# Substitutions in a nanobody against an IS66 transposase domain protein

The target was a transposase IS66 central domain-containing protein from Paenibacillus.

Target sequence: MPPSQDKTGTVAEQGLQFCNQLFAIERELKDESPKKRFTIREERSRPVLDAYLEWLRHQRSRTLPRSKLGKAITYSLNQ

Starting nanobody, numbered sequentially rather than by an antibody scheme: QVQLAESGGGLVQPGGSLRLSCSASGGSFPIKLMGWYRQAPGKQRELVASIYLVSKPFTNYADSVKGRFTISRDNVEKRVYLEMNNLKPEDTAVYYCNAFDGSAFYWGQGTQVTVSS

All structures and binding outcomes described here were computed, and none was measured in an experiment.

## Trial 1: Lys32Arg

Lys32Arg was a predicted loss for binding against the starting design, which served as the first template. Lys32, in the binder's CDR1, had formed a salt bridge with Glu54 on a target helix. With arginine there, the nanobody could not be placed reliably on the target. Since the positive charge was preserved, the site may have been sensitive to the reach and shape of the charged group. Lysine stayed.

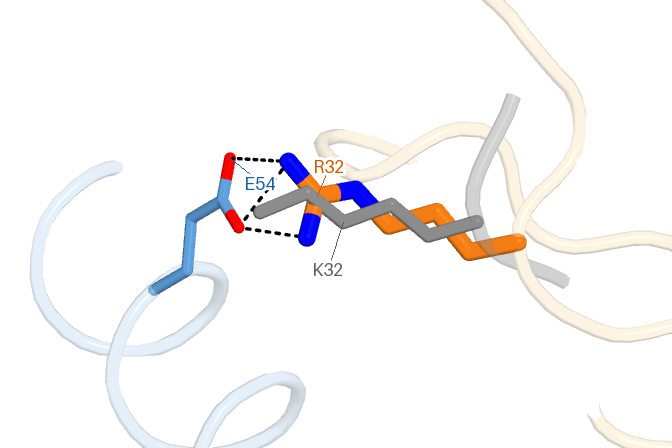
Lys32Arg beside target Glu54, with the old side chain in gray, the new one in orange and the target residue in blue. In every panel, a dashed line is a polar contact in that particular model; some don't hold up in repeat predictions, and the text doesn't count them.

## Trial 2: Phe58Asp

Against the template, Phe58Asp likely lost on predicted binding. In CDR2, Phe58 had rested against target Arg44 and Val48, whereas the aspartate variant had no dependable binding geometry. An acid might seem a natural partner for arginine, but a phenyl ring can cover both the arginine side chain and a neighboring valine. Losing that nonpolar cover probably mattered more than any charge attraction, and the template was unchanged.

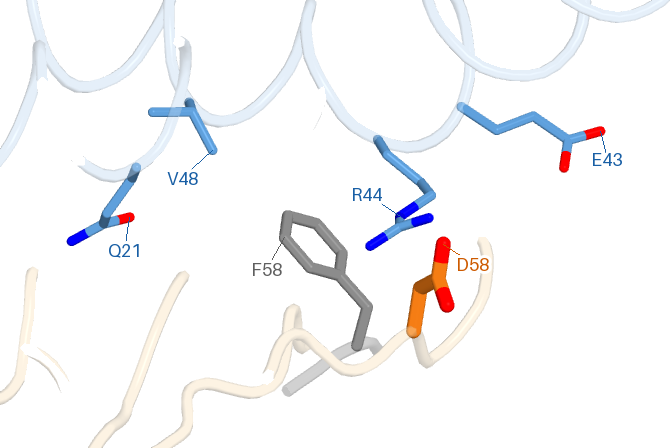
Phe58Asp with target Gln21, Glu43, Arg44 and Val48.

## Trial 3: Ser103Asn

With Ser103Asn, binding was expected to decrease relative to the template. Ser103, in CDR3, had lain against target His58 and made a backbone hydrogen bond to it. Asparagine could in principle have kept a backbone bond, so its longer amide side chain may have fitted poorly or changed the loop's shape. The variant complex was too uncertain to tell, and serine was retained.

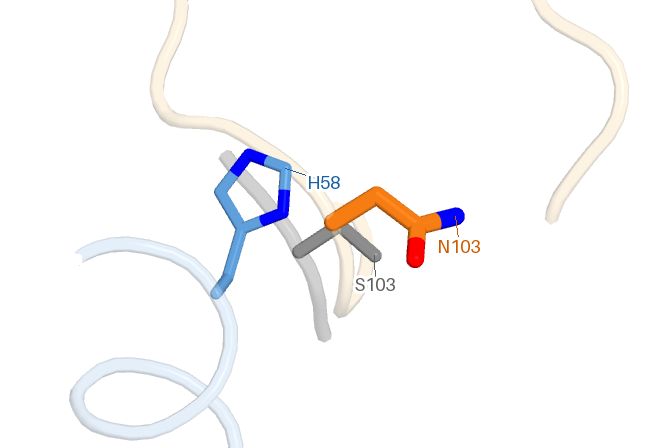
Ser103Asn next to target His58.

## Trial 4: Gly102Leu

Gly102Leu was modelled as probably looser than the template. Gly102, also in CDR3, had only grazed target Glu54 and Trp55, so a leucine might conceivably have reached the tryptophan ring. Instead, no convincing complex emerged. Such light contact did not guarantee room for a large side chain, and the loop in this template may also have relied on glycine's backbone freedom. The substitution was dropped.

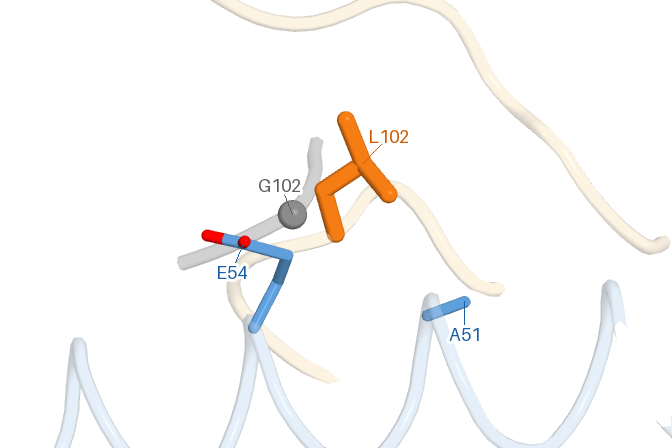
Gly102Leu near target Ala51 and Glu54.

## Trial 5: Val54Leu/Phe58Asn

Introducing Val54Leu/Phe58Asn was predicted to weaken binding. In the template's CDR2, Val54 had sat against target Pro47, and Phe58 against target Arg44 and Val48. The pair lengthened one nonpolar side chain and replaced the other with a small polar amide, leaving the binder's position unresolved. The result was consistent with a need for the ring at position 58, but neither substitution could be blamed separately. Neither was kept.

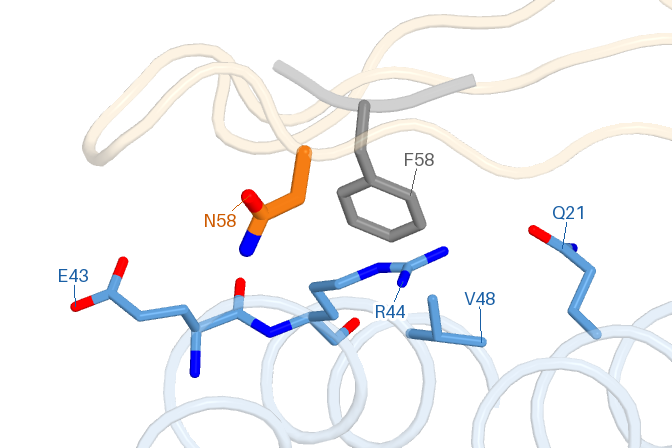
Phe58Asn with target Gln21, Glu43, Arg44 and Val48.

## Trial 6: Phe105Thr

The Phe105Thr variant was computed to bind the target worse. Phe105 in CDR3 had nestled among target Gln14, Phe18 and Trp55, a largely aromatic patch well suited to a phenyl ring. Threonine was presumably too short and polar to cover it, and the variant had no well-defined placement. The template kept its phenylalanine.

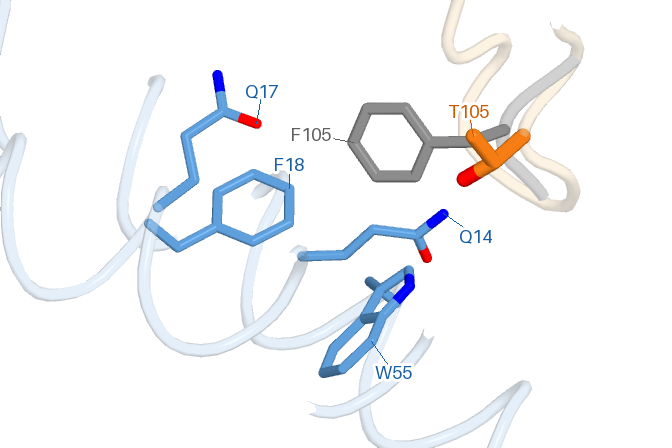
Phe105Thr laid onto the earlier design's pose, with target Gln14, Gln17, Phe18 and Trp55.

## Trial 7: Tyr52Phe/Phe105Trp

Tyr52Phe/Phe105Trp was predicted to be binding-neutral. In CDR2, Phe52 lay against target Gln21 and Val48 just as the tyrosine had. In CDR3, Trp105 kept contact with target Gln14 and Phe18, exchanged Trp55 for Gln17, and added a backbone hydrogen bond to Gln14.

The binder also shifted. Its Leu33 and Ser50 reached target Gln21, and its Phe58 met target Ile25. In return, it lost the salt bridge from Arg45 to target Glu13, along with the packing of Val54 and Lys56 against target Pro47 and Glu43. These aromatic replacements seemed tolerable together, with gains and losses roughly cancelling, and the template stood.

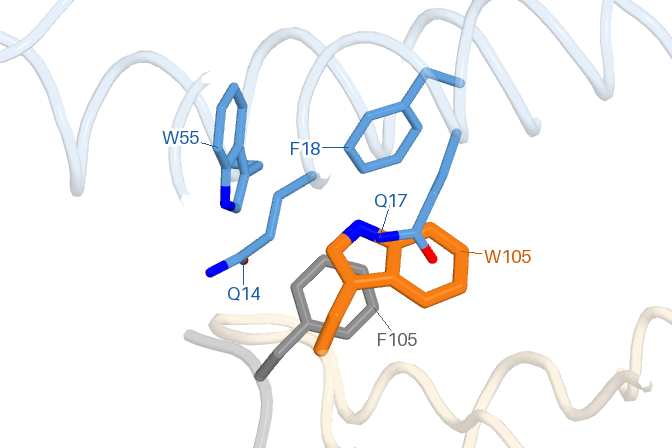
Phe105Trp among target Gln14, Gln17, Phe18 and Trp55.

## Trial 8: Val54Phe

Against the template, Val54Phe likely lost on computed binding. The compact CDR2 valine had made a nonpolar contact with the ring of target Pro47, and with phenylalanine no trustworthy arrangement was found. Both enlargements tried here had now appeared in poorer designs, which suggested limited room, although the leucine had come with a second substitution. Valine stayed.

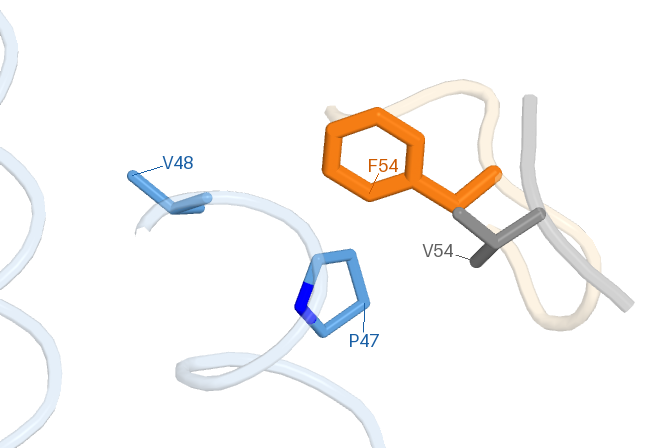
Val54Phe beside target Pro47 and Val48.

## Trial 9: Phe29Gly

With Phe29Gly, binding was expected to increase relative to the template. Neither the phenylalanine nor the glycine at this CDR1 position made a persistent contact with the target, so the contacts did not explain the gain. An indirect effect on the loop carrying Lys32 was possible, but only a conjecture. This variant became the template.

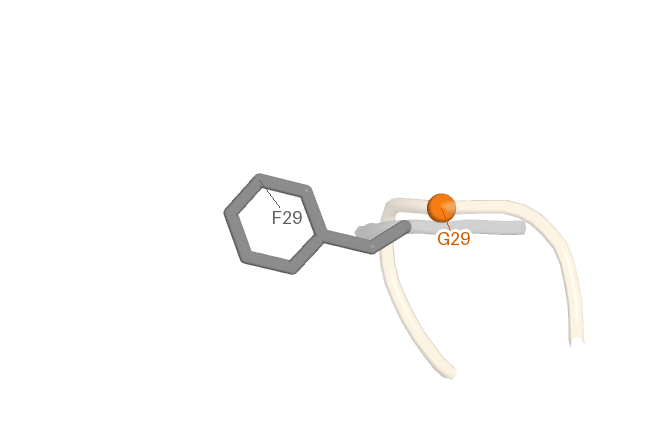
Phe29Gly, with no target residue close enough to be drawn.

## Trial 10: Gly102Ser

Gly102Ser was modelled as probably much looser than the new template. The CDR3 glycine had still only brushed target Glu54 and Trp55, yet adding even this small side chain left the complex poorly defined. Bulk alone seemed an unlikely explanation for so large a drop, and an effect on loop conformation in this background was more plausible. The template was unchanged.

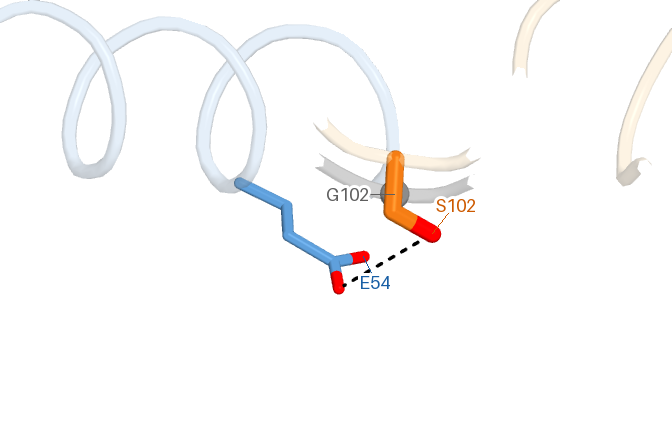
Gly102Ser next to target Glu54.

## Trial 11: Gly102Ile

Introducing Gly102Ile was predicted to weaken binding sharply. The glycine's glancing contact with target Glu54 and Trp55 again gave way to an uncertain placement. Isoleucine branches next to the backbone and restricts its conformations, which fitted the idea that CDR3, with the surrounding residues as they then were, did best with glycine. The substitution was discarded.

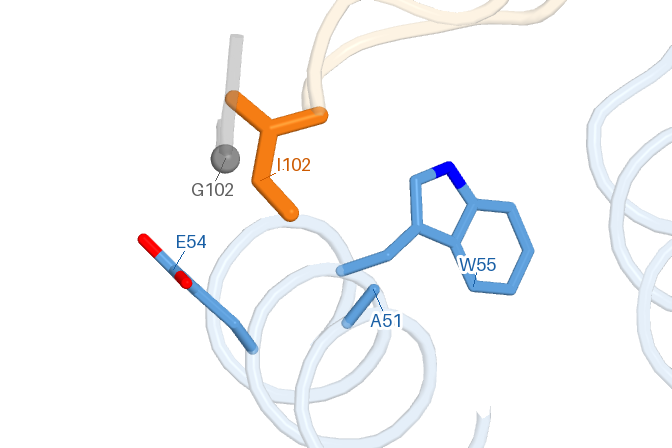
Gly102Ile with target Ala51, Glu54 and Trp55.

## Trial 12: Tyr52Trp

The Tyr52Trp variant was computed to bind about as well as the template. The larger CDR2 ring kept the tyrosine's packing against target Gln21 and Val48, extended to Ala51, and formed a hydrogen bond with Gln21.

The binder moved as well. Its Ser50 gained a hydrogen bond to target Gln21, while its Asn60 stopped packing against that residue. Binder Phe58 traded target Val48 for Ile25, and binder Phe105 gained a backbone hydrogen bond to target Gln14 but left Trp55. The indole's extra reach was apparently offset by these losses, and the template remained the Phe29Gly design.

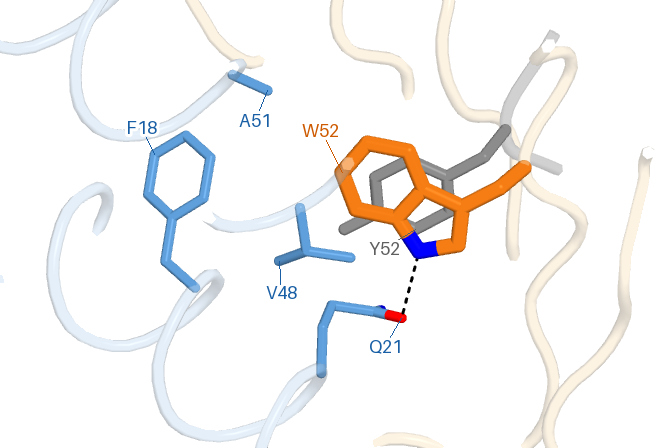
Tyr52Trp with target Phe18, Gln21, Val48 and Ala51.

## Trial 13: Tyr52Trp/Gly102Ser

Tyr52Trp/Gly102Ser was a predicted gain for binding. Where tyrosine had touched target Gln21 and Val48, Trp52 now also reached Phe18 and Ala51, and it hydrogen-bonded to Gln21. Ser102 merely skimmed target Glu54 and Trp55, as glycine had. Elsewhere, binder Phe58 exchanged target Val48 for Ile25, and binder Phe100 lost contact with target Ala51.

On this same template, tryptophan alone had been neutral and serine alone strongly unfavorable, so the benefit belonged to the combination. Perhaps the pair let the indole reach target Phe18 without the overall shift seen with tryptophan alone, though the serine's own contacts did not reveal how. Both substitutions joined Phe29Gly in the template.

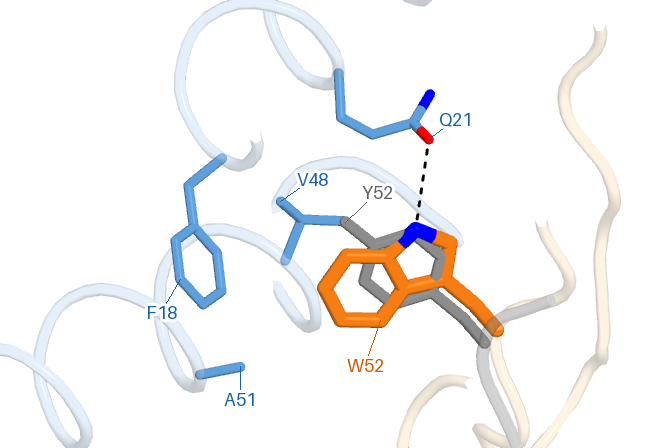
Tyr52Trp among target Phe18, Gln21, Val48 and Ala51.

## Trial 14: Phe58Tyr/Ser102Asn

Against the updated template, Phe58Tyr/Ser102Asn likely lost heavily on predicted binding. Phe58 had lain against target Ile25 and Arg44, and Ser102 at the fringe of target Glu54 and Trp55. The variant could not be positioned with any certainty. A hydroxyl might have been awkward in the packing around position 58, or asparagine might have disturbed CDR3, but the effects could not be separated. Both were left behind.

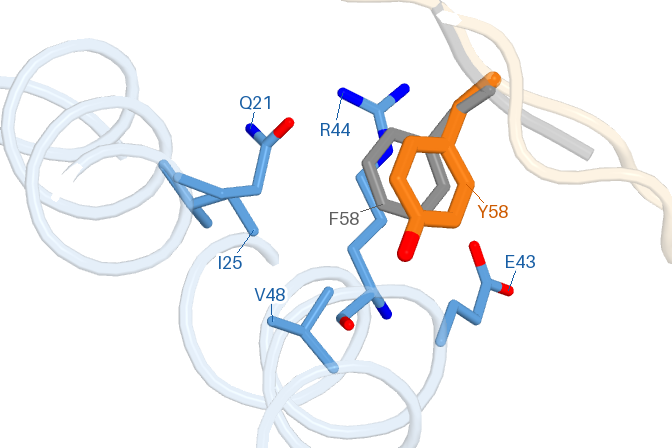
Phe58Tyr laid onto the earlier design's pose, with target Gln21, Ile25, Glu43, Arg44 and Val48.

## Trial 15: Lys32Ser

With Lys32Ser, binding was expected to fall far below that of the template. Serine has neither the charge nor the length to replace the CDR1 lysine's salt bridge to target Glu54, and no reliable complex was obtained. Together with the arginine result, this suggested that the site favored a positive charge with lysine's particular geometry. Lys32 was retained.

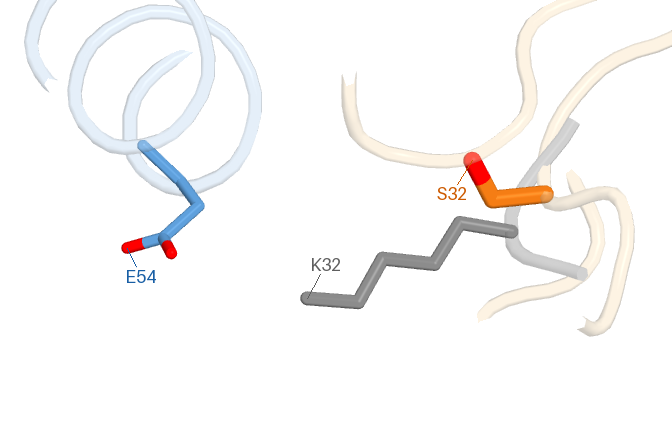
Lys32Ser beside target Glu54.

## Trial 16: Lys32Gly/Phe100Tyr

Lys32Gly/Phe100Tyr was modelled as probably looser than the template. Gly32 gave up the salt bridge to target Glu54 and made no lasting contact in its place. In CDR3, Tyr100 preserved the phenylalanine's packing against target Phe18 and Trp55, and added a hydrogen bond to the backbone of target Ala51.

The binder shifted, gaining hydrogen bonds from Ser50 and Asn98 to target Gln21 and Gln17, respectively, and a salt bridge from Lys66 to target Glu28. It lost the Tyr37 hydrogen bond to target Gln17, the Arg45 salt bridge to target Glu13 and the Asn60 contact with target Gln21. The missing lysine was a reasonable suspect, but neither substitution was tried alone. The template stood.

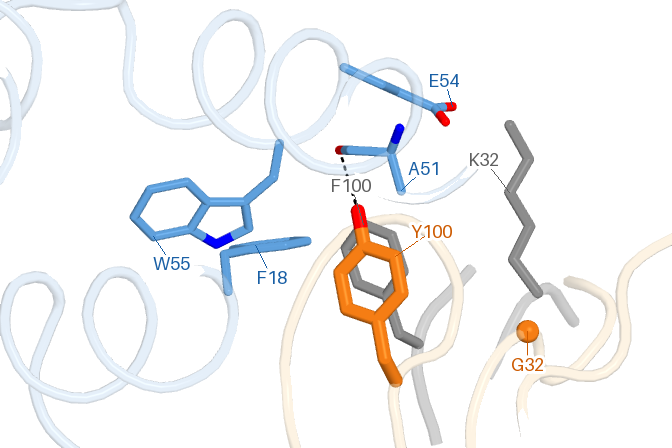
Lys32Gly/Phe100Tyr with target Phe18, Ala51, Glu54 and Trp55.

## Trial 17: Phe100Trp

Introducing Phe100Trp was predicted to weaken binding greatly. The CDR3 tryptophan kept contact with target Phe18 and Trp55 and added Ala51, while binder Ser103 gained a backbone hydrogen bond to target His58. These additions did not account for the outcome. The larger ring may have been accommodated only at the cost of crowding or strain, and it was not carried forward.

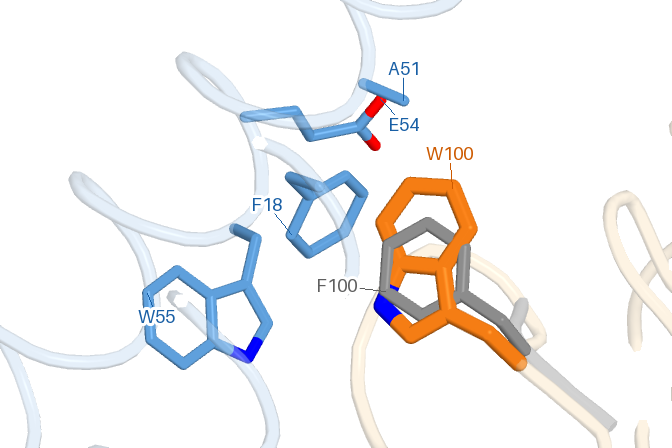
Phe100Trp with target Phe18, Ala51, Glu54 and Trp55.

## Trial 18: Ser103Thr

The Ser103Thr variant was computed to bind about as well as the template. By this stage Ser103 rested against target His58 and made a backbone hydrogen bond to target Gln59. Threonine kept the packing but not the bond, apparently at little net cost. Given the earlier loss with asparagine, this CDR3 position seemed to suit a small hydroxyl-bearing residue. Serine stayed.

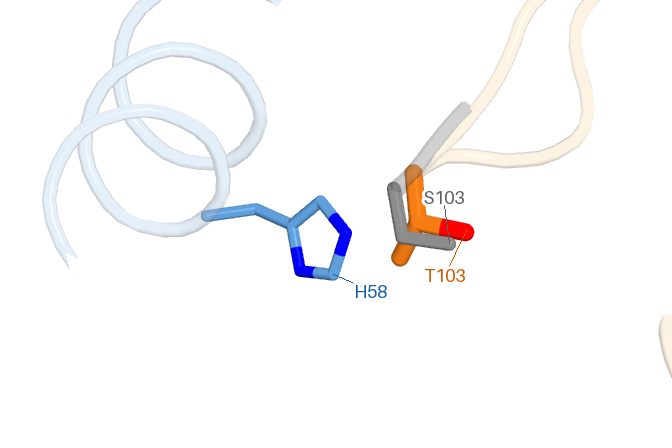
Ser103Thr next to target His58.

## Trial 19: Phe100Leu

Phe100Leu was a predicted gain for binding. The smaller CDR3 side chain kept contact with target Phe18 but released Trp55, and the binder settled into a different position. Its Leu33 came against target Gln21, its Ser50 hydrogen-bonded to the same residue, and its framework Tyr37 switched hydrogen-bond partners from target Gln17 to Asn20. Binder Arg45 lost its salt bridge to target Glu13, and binder Trp52 no longer touched target Phe18.

On the same template, tryptophan had done far worse than phenylalanine and leucine now did better. That order suggested that less bulk here let the surrounding surfaces fit together more comfortably. The substitution was kept.

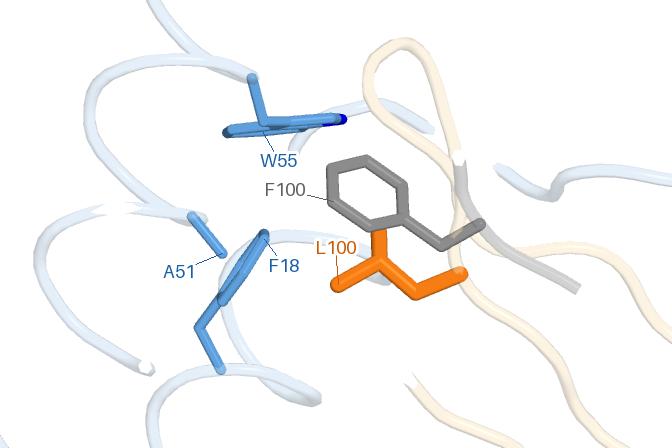
Phe100Leu with target Phe18, Ala51 and Trp55.

## The resulting design

The best design overall carried Phe29Gly/Tyr52Trp/Phe100Leu/Gly102Ser. It was predicted to bind far better than the starting nanobody, and its interface was modelled with confidence.

Final sequence: QVQLAESGGGLVQPGGSLRLSCSASGGSGPIKLMGWYRQAPGKQRELVASIWLVSKPFTNYADSVKGRFTISRDNVEKRVYLEMNNLKPEDTAVYYCNALDSSAFYWGQGTQVTVSS

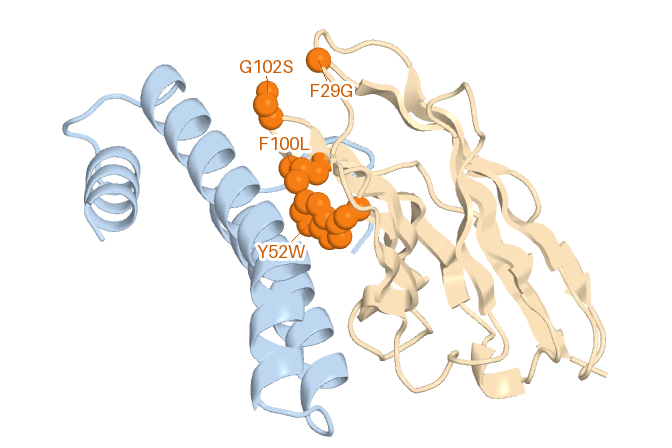
The whole final complex, with the target in pale blue, the binder in pale orange and the side chains that differ from the start as orange spheres.

## What this target wanted from a binder

The predictions favored nonpolar side chains of well-matched size against the target's helices. In the final binder, Trp52 covered target Gln21, Val48 and Ala51, and Phe58 lay against target Ile25 and Arg44. Leu100 met target Phe18, while an aromatic ring at position 105 spanned target Gln14, Gln17 and Phe18. Around this core, the predictions favored lysine at position 32 for the salt bridge to target Glu54, and serine or threonine at 103 beside target His58. Glycine at 29 helped without steady contact, and serine at 102, which finally rested against target Glu54, was favored only together with Trp52.

Other contacts supported the modelled interface but were never tested by substitution. Binder Lys56 and Lys66 formed salt bridges with target Glu43 and Glu28, and binder Tyr37, Ser50 and Asn98 hydrogen-bonded to target Asn20, Gln21 and Gln17, respectively. Binder Arg45, Ala104, Tyr106 and Trp107 engaged the target's N-terminal loop.

The predictions argued against replacing the binder's Lys32, exchanging its rings at 58 or 105 for small polar residues, putting asparagine at 103, or adding a large side chain at 102. They also disfavored extra bulk at 54 and at 100, where a leucine that touched less of the target did better than a tryptophan that touched more.